Engineer: The target is the phage terminase small subunit from Mycobacteriaceae, possibly one domain of it: MKKSPMPPKLGESGRALWRQVAEEFAIDEHERLVLVRACRTLDLIDQLQAVVDREGLIAESSQGSRAHPALTEMRQQQLVLVRLLKTLRLEFGEQQQAKPTTLRSVGA

The starting antibody Fv, numbered sequentially along each chain, is: VH: QVQLQESGPGLVKPSETLSLTCSVSGASISYYGWIWIRQPAGKGLEWIGRFTPSGRIKYNPSLRSRVTMSVDTSKNQFSLKLTSVTAADTAVYYCARLLSSPRIKYLIDYWGQGTLVTVSS VL: DIQMTQSPATLSASVGDRVSITCRASQSISSYLAWYQQKPGKAPKLLIYKASTLQSGVPSRFSGSGSGSEFTLTISSLQPDDFAIYYCQQAYSSPLTFGQGTKVEIK

Backbone model:
């Protein structure tokens, strides 16, 4: 029984996601590549959250107050993570009756 | 054309150890998950334990303290031991192949014929 | 643990009848539900997986539906060969759990 090696330099959240999927399920190479991206995206979200925790929700500049740039990037990365997890069909179940896309859903 | 066959003693005395082996043909045991399931007479199905595709073993919590599973890849076989048996452990025991993947999660596609194990003095 | 409850426990029907068996999960399992048929003295046989996908070689009179926590196996025109006990199984998480079974009797 073969085990896919964990990619290097994952944070705690990325390692937890990796173990949950790669130790439990048989994954092919395309699924493994998507999983690596999901793990790294999850770690990036944690890093962005730490920046916001340290610096607050509002950033000051010479042009006034605005939402911290890390909040904007975190939102984008959360969307990326959801898409990666849907591609792996993890925790969301199947794409219900997506018949027009089922044959061409690789990378969706 | 995957086939599974259970083998082992059909009669086991109370307090002793039930020991079964599943022989697999038509597929390499190293590439799949494998599971033991039992069925007492006139009752439903109960999962006992499984091998993950990575080679980890997971047990049903209700039986974990008494169950040991192992694999012999050179013989393409996997085995079950259940210790300290009582009459409640009398059942038909099945081995089966368990597919584990992100798309289907957990699917049992091939079953052995089953072997009755009776726990009696 | 995810508990699976089947109903009815016994179902009596005539050849040609449309019959339905219900399976209910104690929590959402999305569409990760399998149906098995077991005839006396035989191992269970997979009929349907992922709630509605028919296993190869299974007659088209069998169909499955449902998602979330409630699922139905339907036999559109009951045949004499369909005498059996039917089990659902949640395929969502470990430990894997089965329904208590539904015995289909032809009468």
């Amino acid at each position: 029984m073969k085990k896919s090696p964990m990619p290097p330099k994952l944070g705690e959240s990325g390692r937890a996601l990796w173990r949950q999927v790669a130790e439990e399920f048989a994954i092919d190479e395309h699924e493994r590549l998507v999983l690596v991206r999901a793990c790294r995206t999850l770690d990036l979200i944690d890093q962005l959250q730490a920046v916001v925790d340290r610096e607050g929700l509002i950033a000051e500049s010479s042009q006034g107050s605005r939402a911290h740039p890390a909040l904007t990037e975190m939102r984008q990365q959360q969307l990326v993570l959801v898409r990666l997890l849907k591609t792996l069909r993890l925790e969301f179940g199947e794409q219900q009756q997506a018949k027009p896309t089922t044959l061409r859903s690789v990378g969706a | 054309q995957v086939q599974l066959q259970e083998s082992g003693p059909g009669l086991v005395k109370p307090s002793e150890t039930l020991s079964l082996t599943c022989s697999v043909s038509g597929a390499s045991i190293s590439y799949y998950g494998w599971i033991w399931i039992r069925q007492p007479a006139g009752k439903g199905l109960e999962w006992i334990g499984r091998f993950t595709p990575s080679g980890r073993i997971k047990y049903n919590p209700s039986l974990r303290s008494r169950v040991t599973m192992s694999v012999d890849t050179s013989k393409n076989q996997f085995s079950l031991k259940l210790t300290s048996v009582t009459a409640a452990d009398t059942a038909v025991y099945y081995c089966a192949r368990l597919l584990s993947s992100p798309r289907i999660k957990y699917l049992i596609d091939y079953w052995g014929q089953g072997t009755l194990v009776t726990v009696s003095s | 643990d995810i508990q699976m409850t089947q109903s009815p426990a016994t179902l009596s029907a005539s050849v040609g009848d449309r019959v339905s068996i219900t399976c209910r999960a104690s929590q959402s399992i999305s569409s990760y539900l399998a149906w098995y048929q077991q005839k006396p003295g035989k191992a269970p046989k997979l009929l349907i997986y992922k709630a509605s996908t028919l296993q190869s070689g299974v007659p088209s009179r069998f169909s499955g539906s449902g998602s979330g926590s409630e699922f139905t196996l339907t036999i559109s025109s009951l045949q004499p060969d369909d005498f059996a006990i039917y089990y659902c199984q949640q395929a969502y998480s470990s430990p894997l759990t089965f329904g208590q079974g539904t015995k289909v009797e032809i009468k």

Analyst: All structures and outcomes here come from computational prediction, not measurement.

Engineer: True or false: W to Y at position H:34 in CDR-H1, with K to Y at H:105 in CDR-H3, would favor binding.

Analyst: False; the pair is predicted to disfavor it. Originally H:W34 only grazes the target's M1, and H:K105 its F25 and E91. This candidate has no reliable pose, so contacts cannot explain the loss.

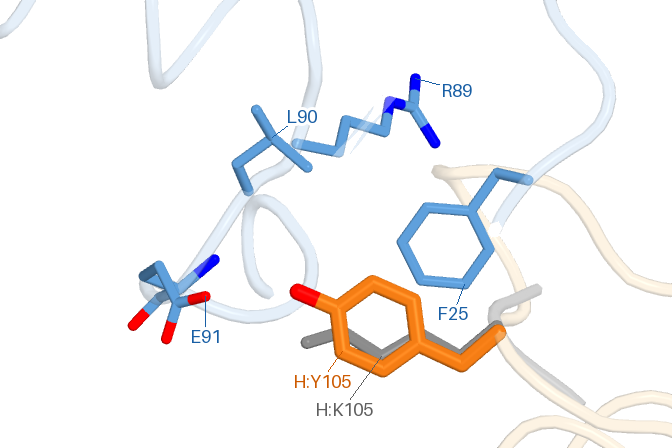
K to Y at H:105, overlaid on the earlier pose near F25 and E91, with old side chain gray, new orange and target residues blue. These views use one predicted model apiece and draw its polar contacts as dashes; a bond that most other predictions lack is treated as absent in the text.

Engineer: Does T to Y at H:52 in CDR-H2, with S to Y at L:31 in CDR-L1, improve complementarity?

Analyst: No, predicted binding worsens. H:T52 hydrogen-bonds to the target's E23 backbone, while L:S31 brushes Q96. Tyrosine may be too bulky to replace that short bond, but the candidate's placement is uncertain.

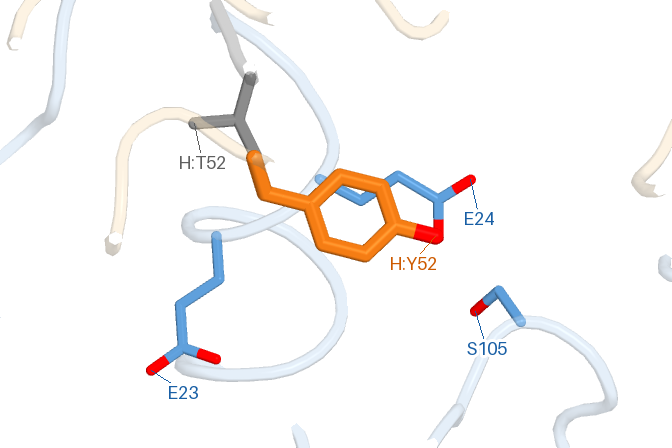
T to Y at H:52, beside target E23 and E24.

Engineer: What would you expect from S to D at L:31 with Y to F at L:32?

Analyst: Probably stronger binding, and this becomes the incumbent. L:D31 gains a salt bridge to the target's R89, and L:F32 rests against that arginine, which the tyrosine hardly reached. H:R103 also stops crowding R89 with like charge. An acid and a ring plausibly suit its charged tip and long stem.

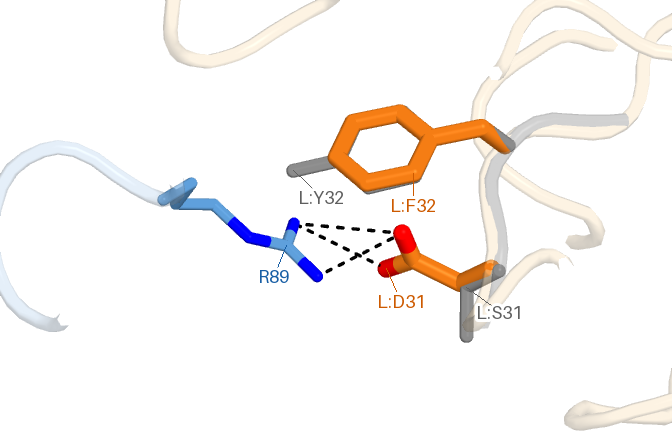
S to D at L:31 and Y to F at L:32 around target R89, with the old binder overlaid on the new pose.

Engineer: What is the expected affinity change for S to T at H:54 in CDR-H2 with S to R at H:100 in CDR-H3?

Analyst: A large predicted decrease. In the incumbent, H:S54 touches target K3 and bonds to E23's backbone, while H:S100 touches F25 and pairs backbones with A26. Without a dependable new pose, neither swap can be singled out.

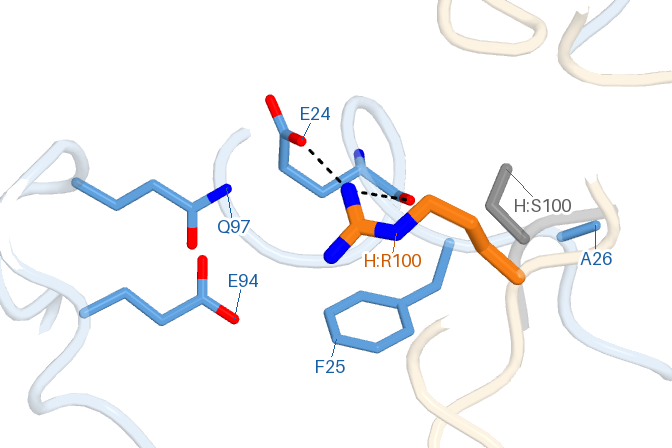
S to R at H:100, near target E24, F25 and A26.

Engineer: Is R to K at H:103, with K to Y at H:105, an upgrade?

Analyst: No, a predicted downgrade. H:103 stays peripheral. H:Y105 keeps the lysine's contacts with target F25 and R89 and adds a bond to E91's backbone, but L:S30 and L:F32 lose R89. The ring may compete with the light chain for that arginine.

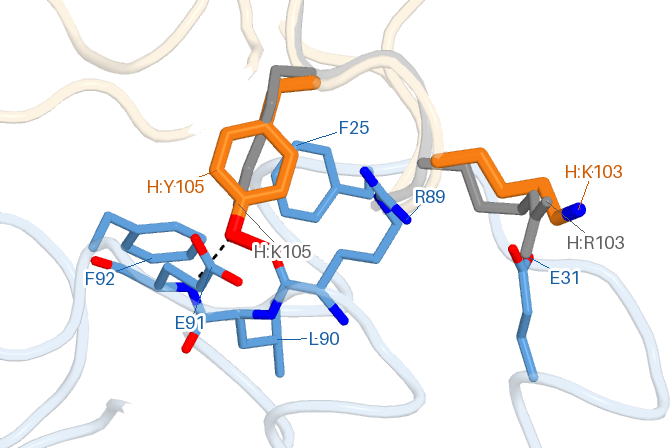
R to K at H:103 and K to Y at H:105, near target F25, E31, R89 and E91.

Engineer: With R to K at H:50 in CDR-H2 and Y to I at H:106 in CDR-H3, is the binder stronger or weaker?

Analyst: Much weaker, by prediction. The incumbent holds target E24 through a salt bridge from H:R50 and a hydrogen bond from H:Y106, which also contacts F25. Lysine is shorter and isoleucine lacks a hydroxyl, so that grip may fail, though no trustworthy pose shows it.

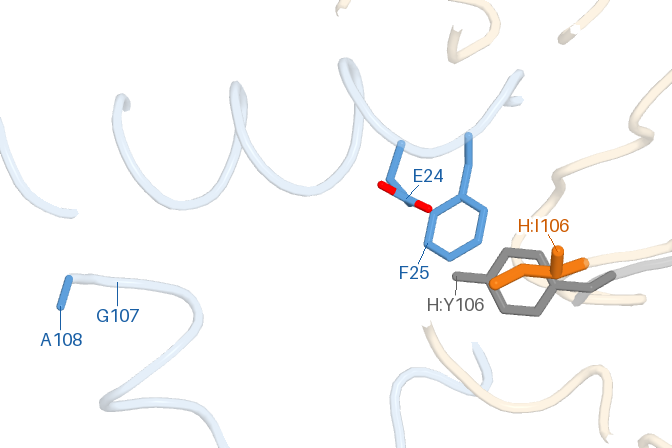
Y to I at H:106, near target E24 and F25.

Engineer: True or false: S to T at H:101 with P to L at H:102, both in CDR-H3, would favor binding.

Analyst: True, as predicted, and both swaps carry forward. H:T101, like the serine, only skims the target. H:L102 keeps the proline's contacts with target F25, I27 and E31 and extends to V21, L88 and L90. Filling this largely hydrophobic pocket is the likely benefit.

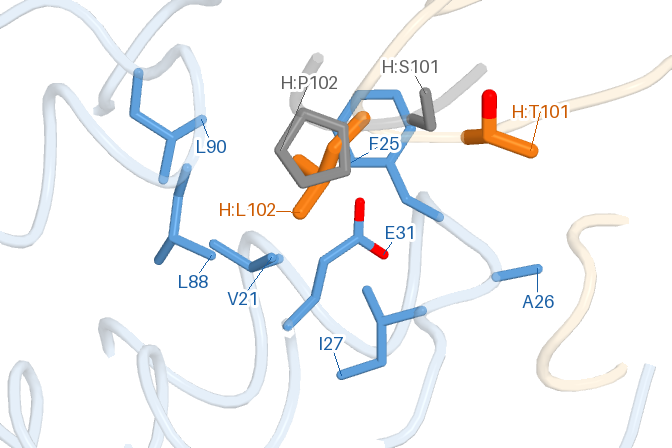
S to T at H:101 and P to L at H:102, among target V21, F25, I27, L88 and L90.

Engineer: Does I to D at H:29 in CDR-H1, with S to R at H:100, improve complementarity?

Analyst: No, predicted binding is about unchanged, so the incumbent stays. H:29 goes from no steady contact to grazing target M1. H:R100 adds a salt bridge to E24, but the pose moves and H:P53 loses F25 and A26, perhaps cancelling the gain.

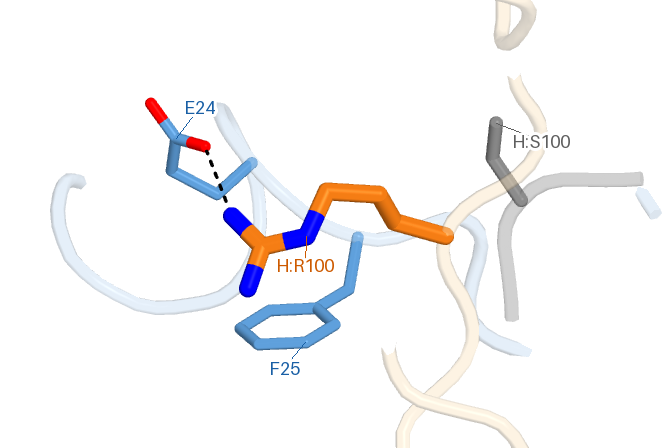
S to R at H:100, beside target E24 and F25.

Engineer: What would you expect from P to Y at H:53 in CDR-H2 with S to R at H:100?

Analyst: Likely weaker binding. H:Y53 keeps the proline's contacts with target F25 and A26 and reaches M1, K2 and K3. H:R100 again bridges to E24, but H:Y106 loses E24 and F25, and H:105 loses F25. The arginine may displace useful neighbors.

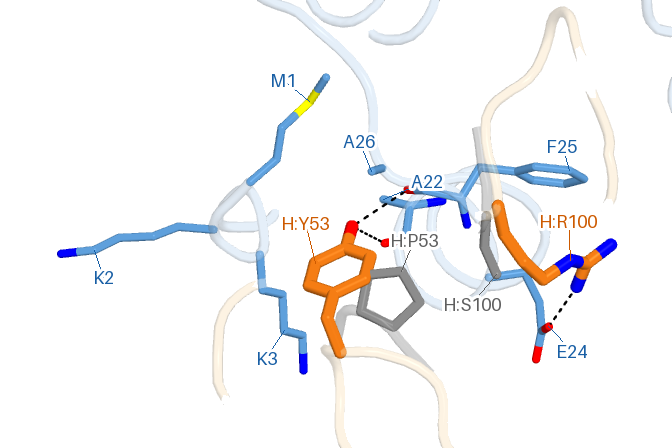
P to Y at H:53 and S to R at H:100, near target M1 to K3 and E24 to A26.

Engineer: What is the expected affinity change for Y to N at H:32 in CDR-H1, P to Y at H:53 and K to R at H:105?

Analyst: A predicted increase, giving a new incumbent. H:N32 gives up a faint touch on target M1. H:Y53 covers M1 to K3, bonds to the M1 and K2 backbone, and pairs backbones with E23 and E24. H:R105 retains F25 and adds bonds to S105 and the L88 and R89 backbone. Both larger side chains plausibly help, though none of the swaps is isolated.

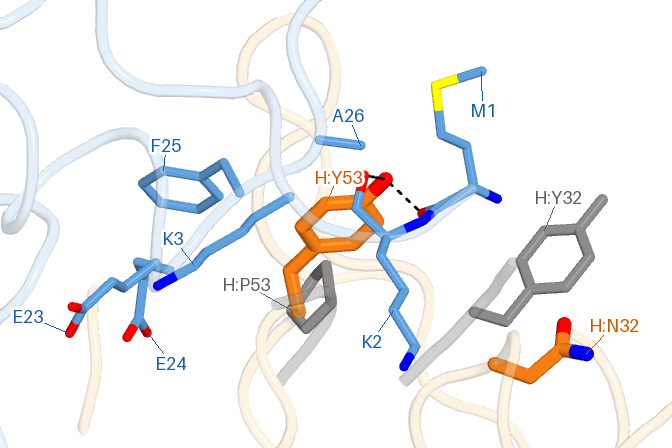
Y to N at H:32 and P to Y at H:53, near target M1 to K3 and E23 to A26.

Engineer: Is S to G at H:54, with Y to R at H:106, an upgrade?

Analyst: No, a downgrade in the predictions. Glycine keeps backbone pairing with target E23 but loses serine's side-chain bond and packing. H:R106 replaces tyrosine's hydrogen bond to E24 with a salt bridge, yet the pose shifts and H:Y53 loses its E24 pairing. Matching charge apparently cannot compensate.

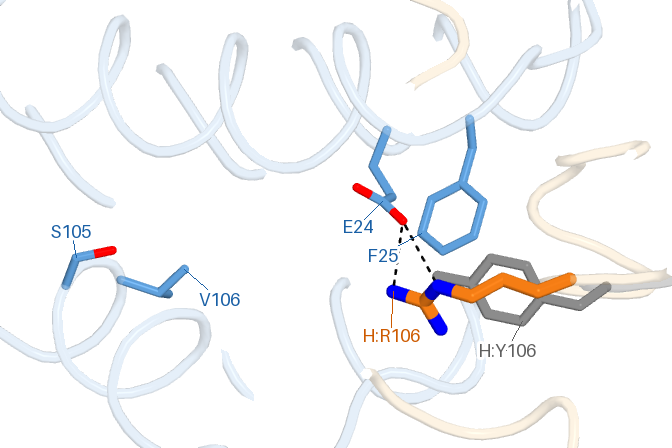
Y to R at H:106, beside target E24 and F25.

Engineer: With L to M at H:102 and Y to W at H:106, is the binder stronger or weaker?

Analyst: Far weaker, as modelled. Methionine reaches the same pocket but loses leucine's backbone bond to target A26. Tryptophan still lies against E24 and F25, without the hydrogen bond to E24. Those bonds may matter more than bulk.

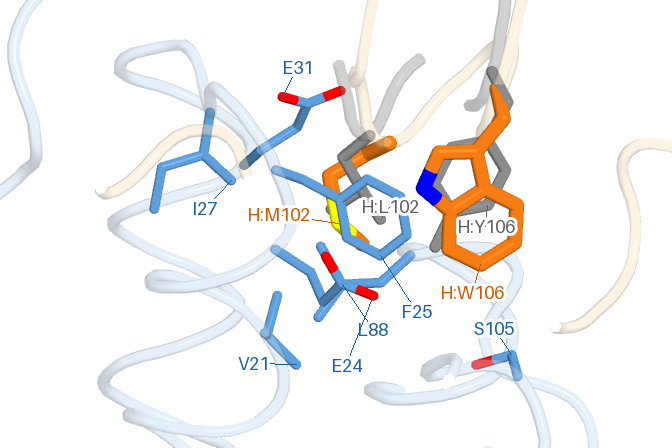
L to M at H:102 and Y to W at H:106, near target V21, E24, F25 and L88.

Engineer: True or false: Y to A at H:53, with F to Y at L:32, would favor binding.

Analyst: False; the prediction is weaker binding. Alanine keeps the contacts with target E23 to A26 but abandons M1 to K3. L:Y32 adds a hydrogen bond to R89, while H:R105 loses L88 and S105. Uncovering the target's N-terminus is a plausible cost.

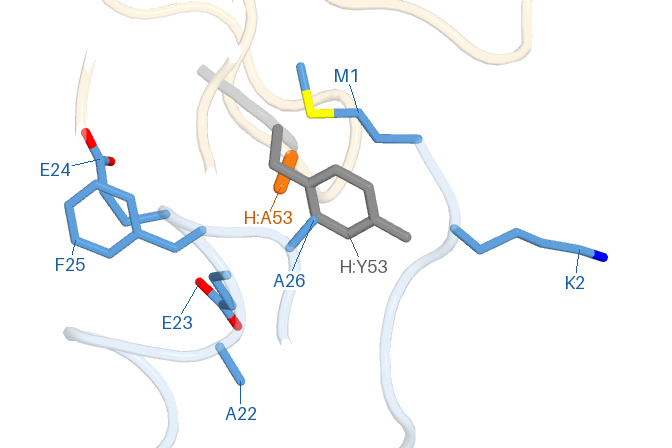
Y to A at H:53, near target M1, K2, F25 and A26.

Engineer: Does Y to H at H:53, with Y to E at L:92 in CDR-L3, improve complementarity?

Analyst: No, computed binding is comparable, and the incumbent stays. Histidine still covers target M1, K3, F25 and A26 but loses tyrosine's hydrogen bonds. L:92, previously marginal, now bonds to S105, and H:R56 bridges to E24, possibly offsetting that loss.

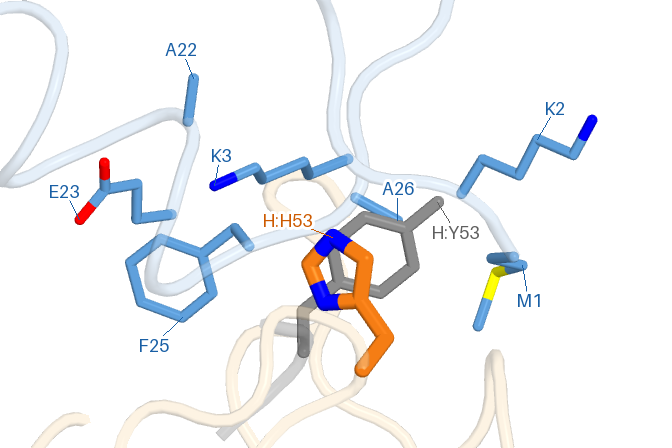
Y to H at H:53, near target M1, K3, F25 and A26.

Engineer: What would you expect from L to V at H:102 with S to R at L:93 in CDR-L3?

Analyst: Probably much weaker binding. Valine retains only target F25 and L88, losing the rest of the pocket and the A26 bond. L:R93 trades contact with S105 for a salt bridge to E94, and the pose moves. Valine seems too short, though arginine may share the blame.

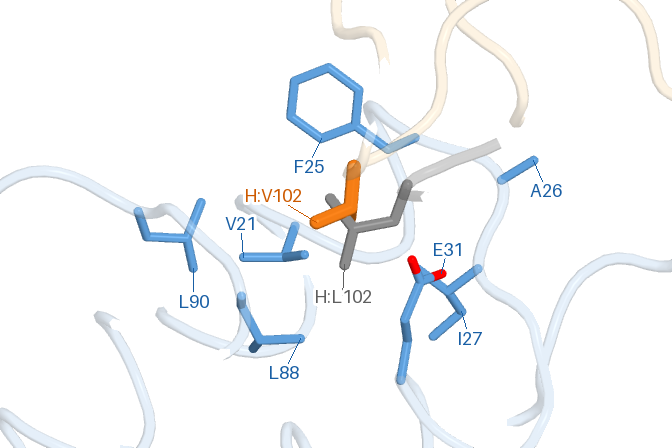
L to V at H:102, among target V21, F25, I27, L88 and L90.

Engineer: Which design is best overall?

Analyst: The incumbent carrying H:N32, H:Y53, H:T101, H:L102, H:R105, L:D31 and L:F32. It has a confidently modelled interface and is predicted to bind far better than the start: VH: QVQLQESGPGLVKPSETLSLTCSVSGASISYNGWIWIRQPAGKGLEWIGRFTYSGRIKYNPSLRSRVTMSVDTSKNQFSLKLTSVTAADTAVYYCARLLSTLRIRYLIDYWGQGTLVTVSS VL: DIQMTQSPATLSASVGDRVSITCRASQSISDFLAWYQQKPGKAPKLLIYKASTLQSGVPSRFSGSGSGSEFTLTISSLQPDDFAIYYCQQAYSSPLTFGQGTKVEIK

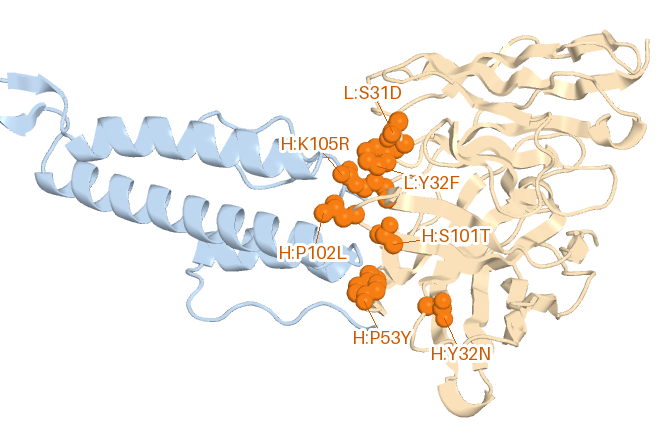
The final complex, with target pale blue, binder pale orange and changed side chains as orange spheres.

Engineer: What does this target want from a binder?

Analyst: The predictions favor leucine at H:102 for the pocket around target F25, and a ring at H:53 covering the N-terminus. They favor keeping H:R50 and H:Y106 on E24, with H:R56 and small hydroxyl side chains at H:52 and H:54 on E23. Around R89, they favor an acid at L:31, an aromatic at L:32 and arginine at H:105 bonding to the backbone.

They discourage methionine or valine at H:102, tyrosine at H:105, replacing H:Y106, and new salt bridges that disturb existing contacts, as with arginine at H:100. Every candidate combines swaps, so these individual preferences remain inferences.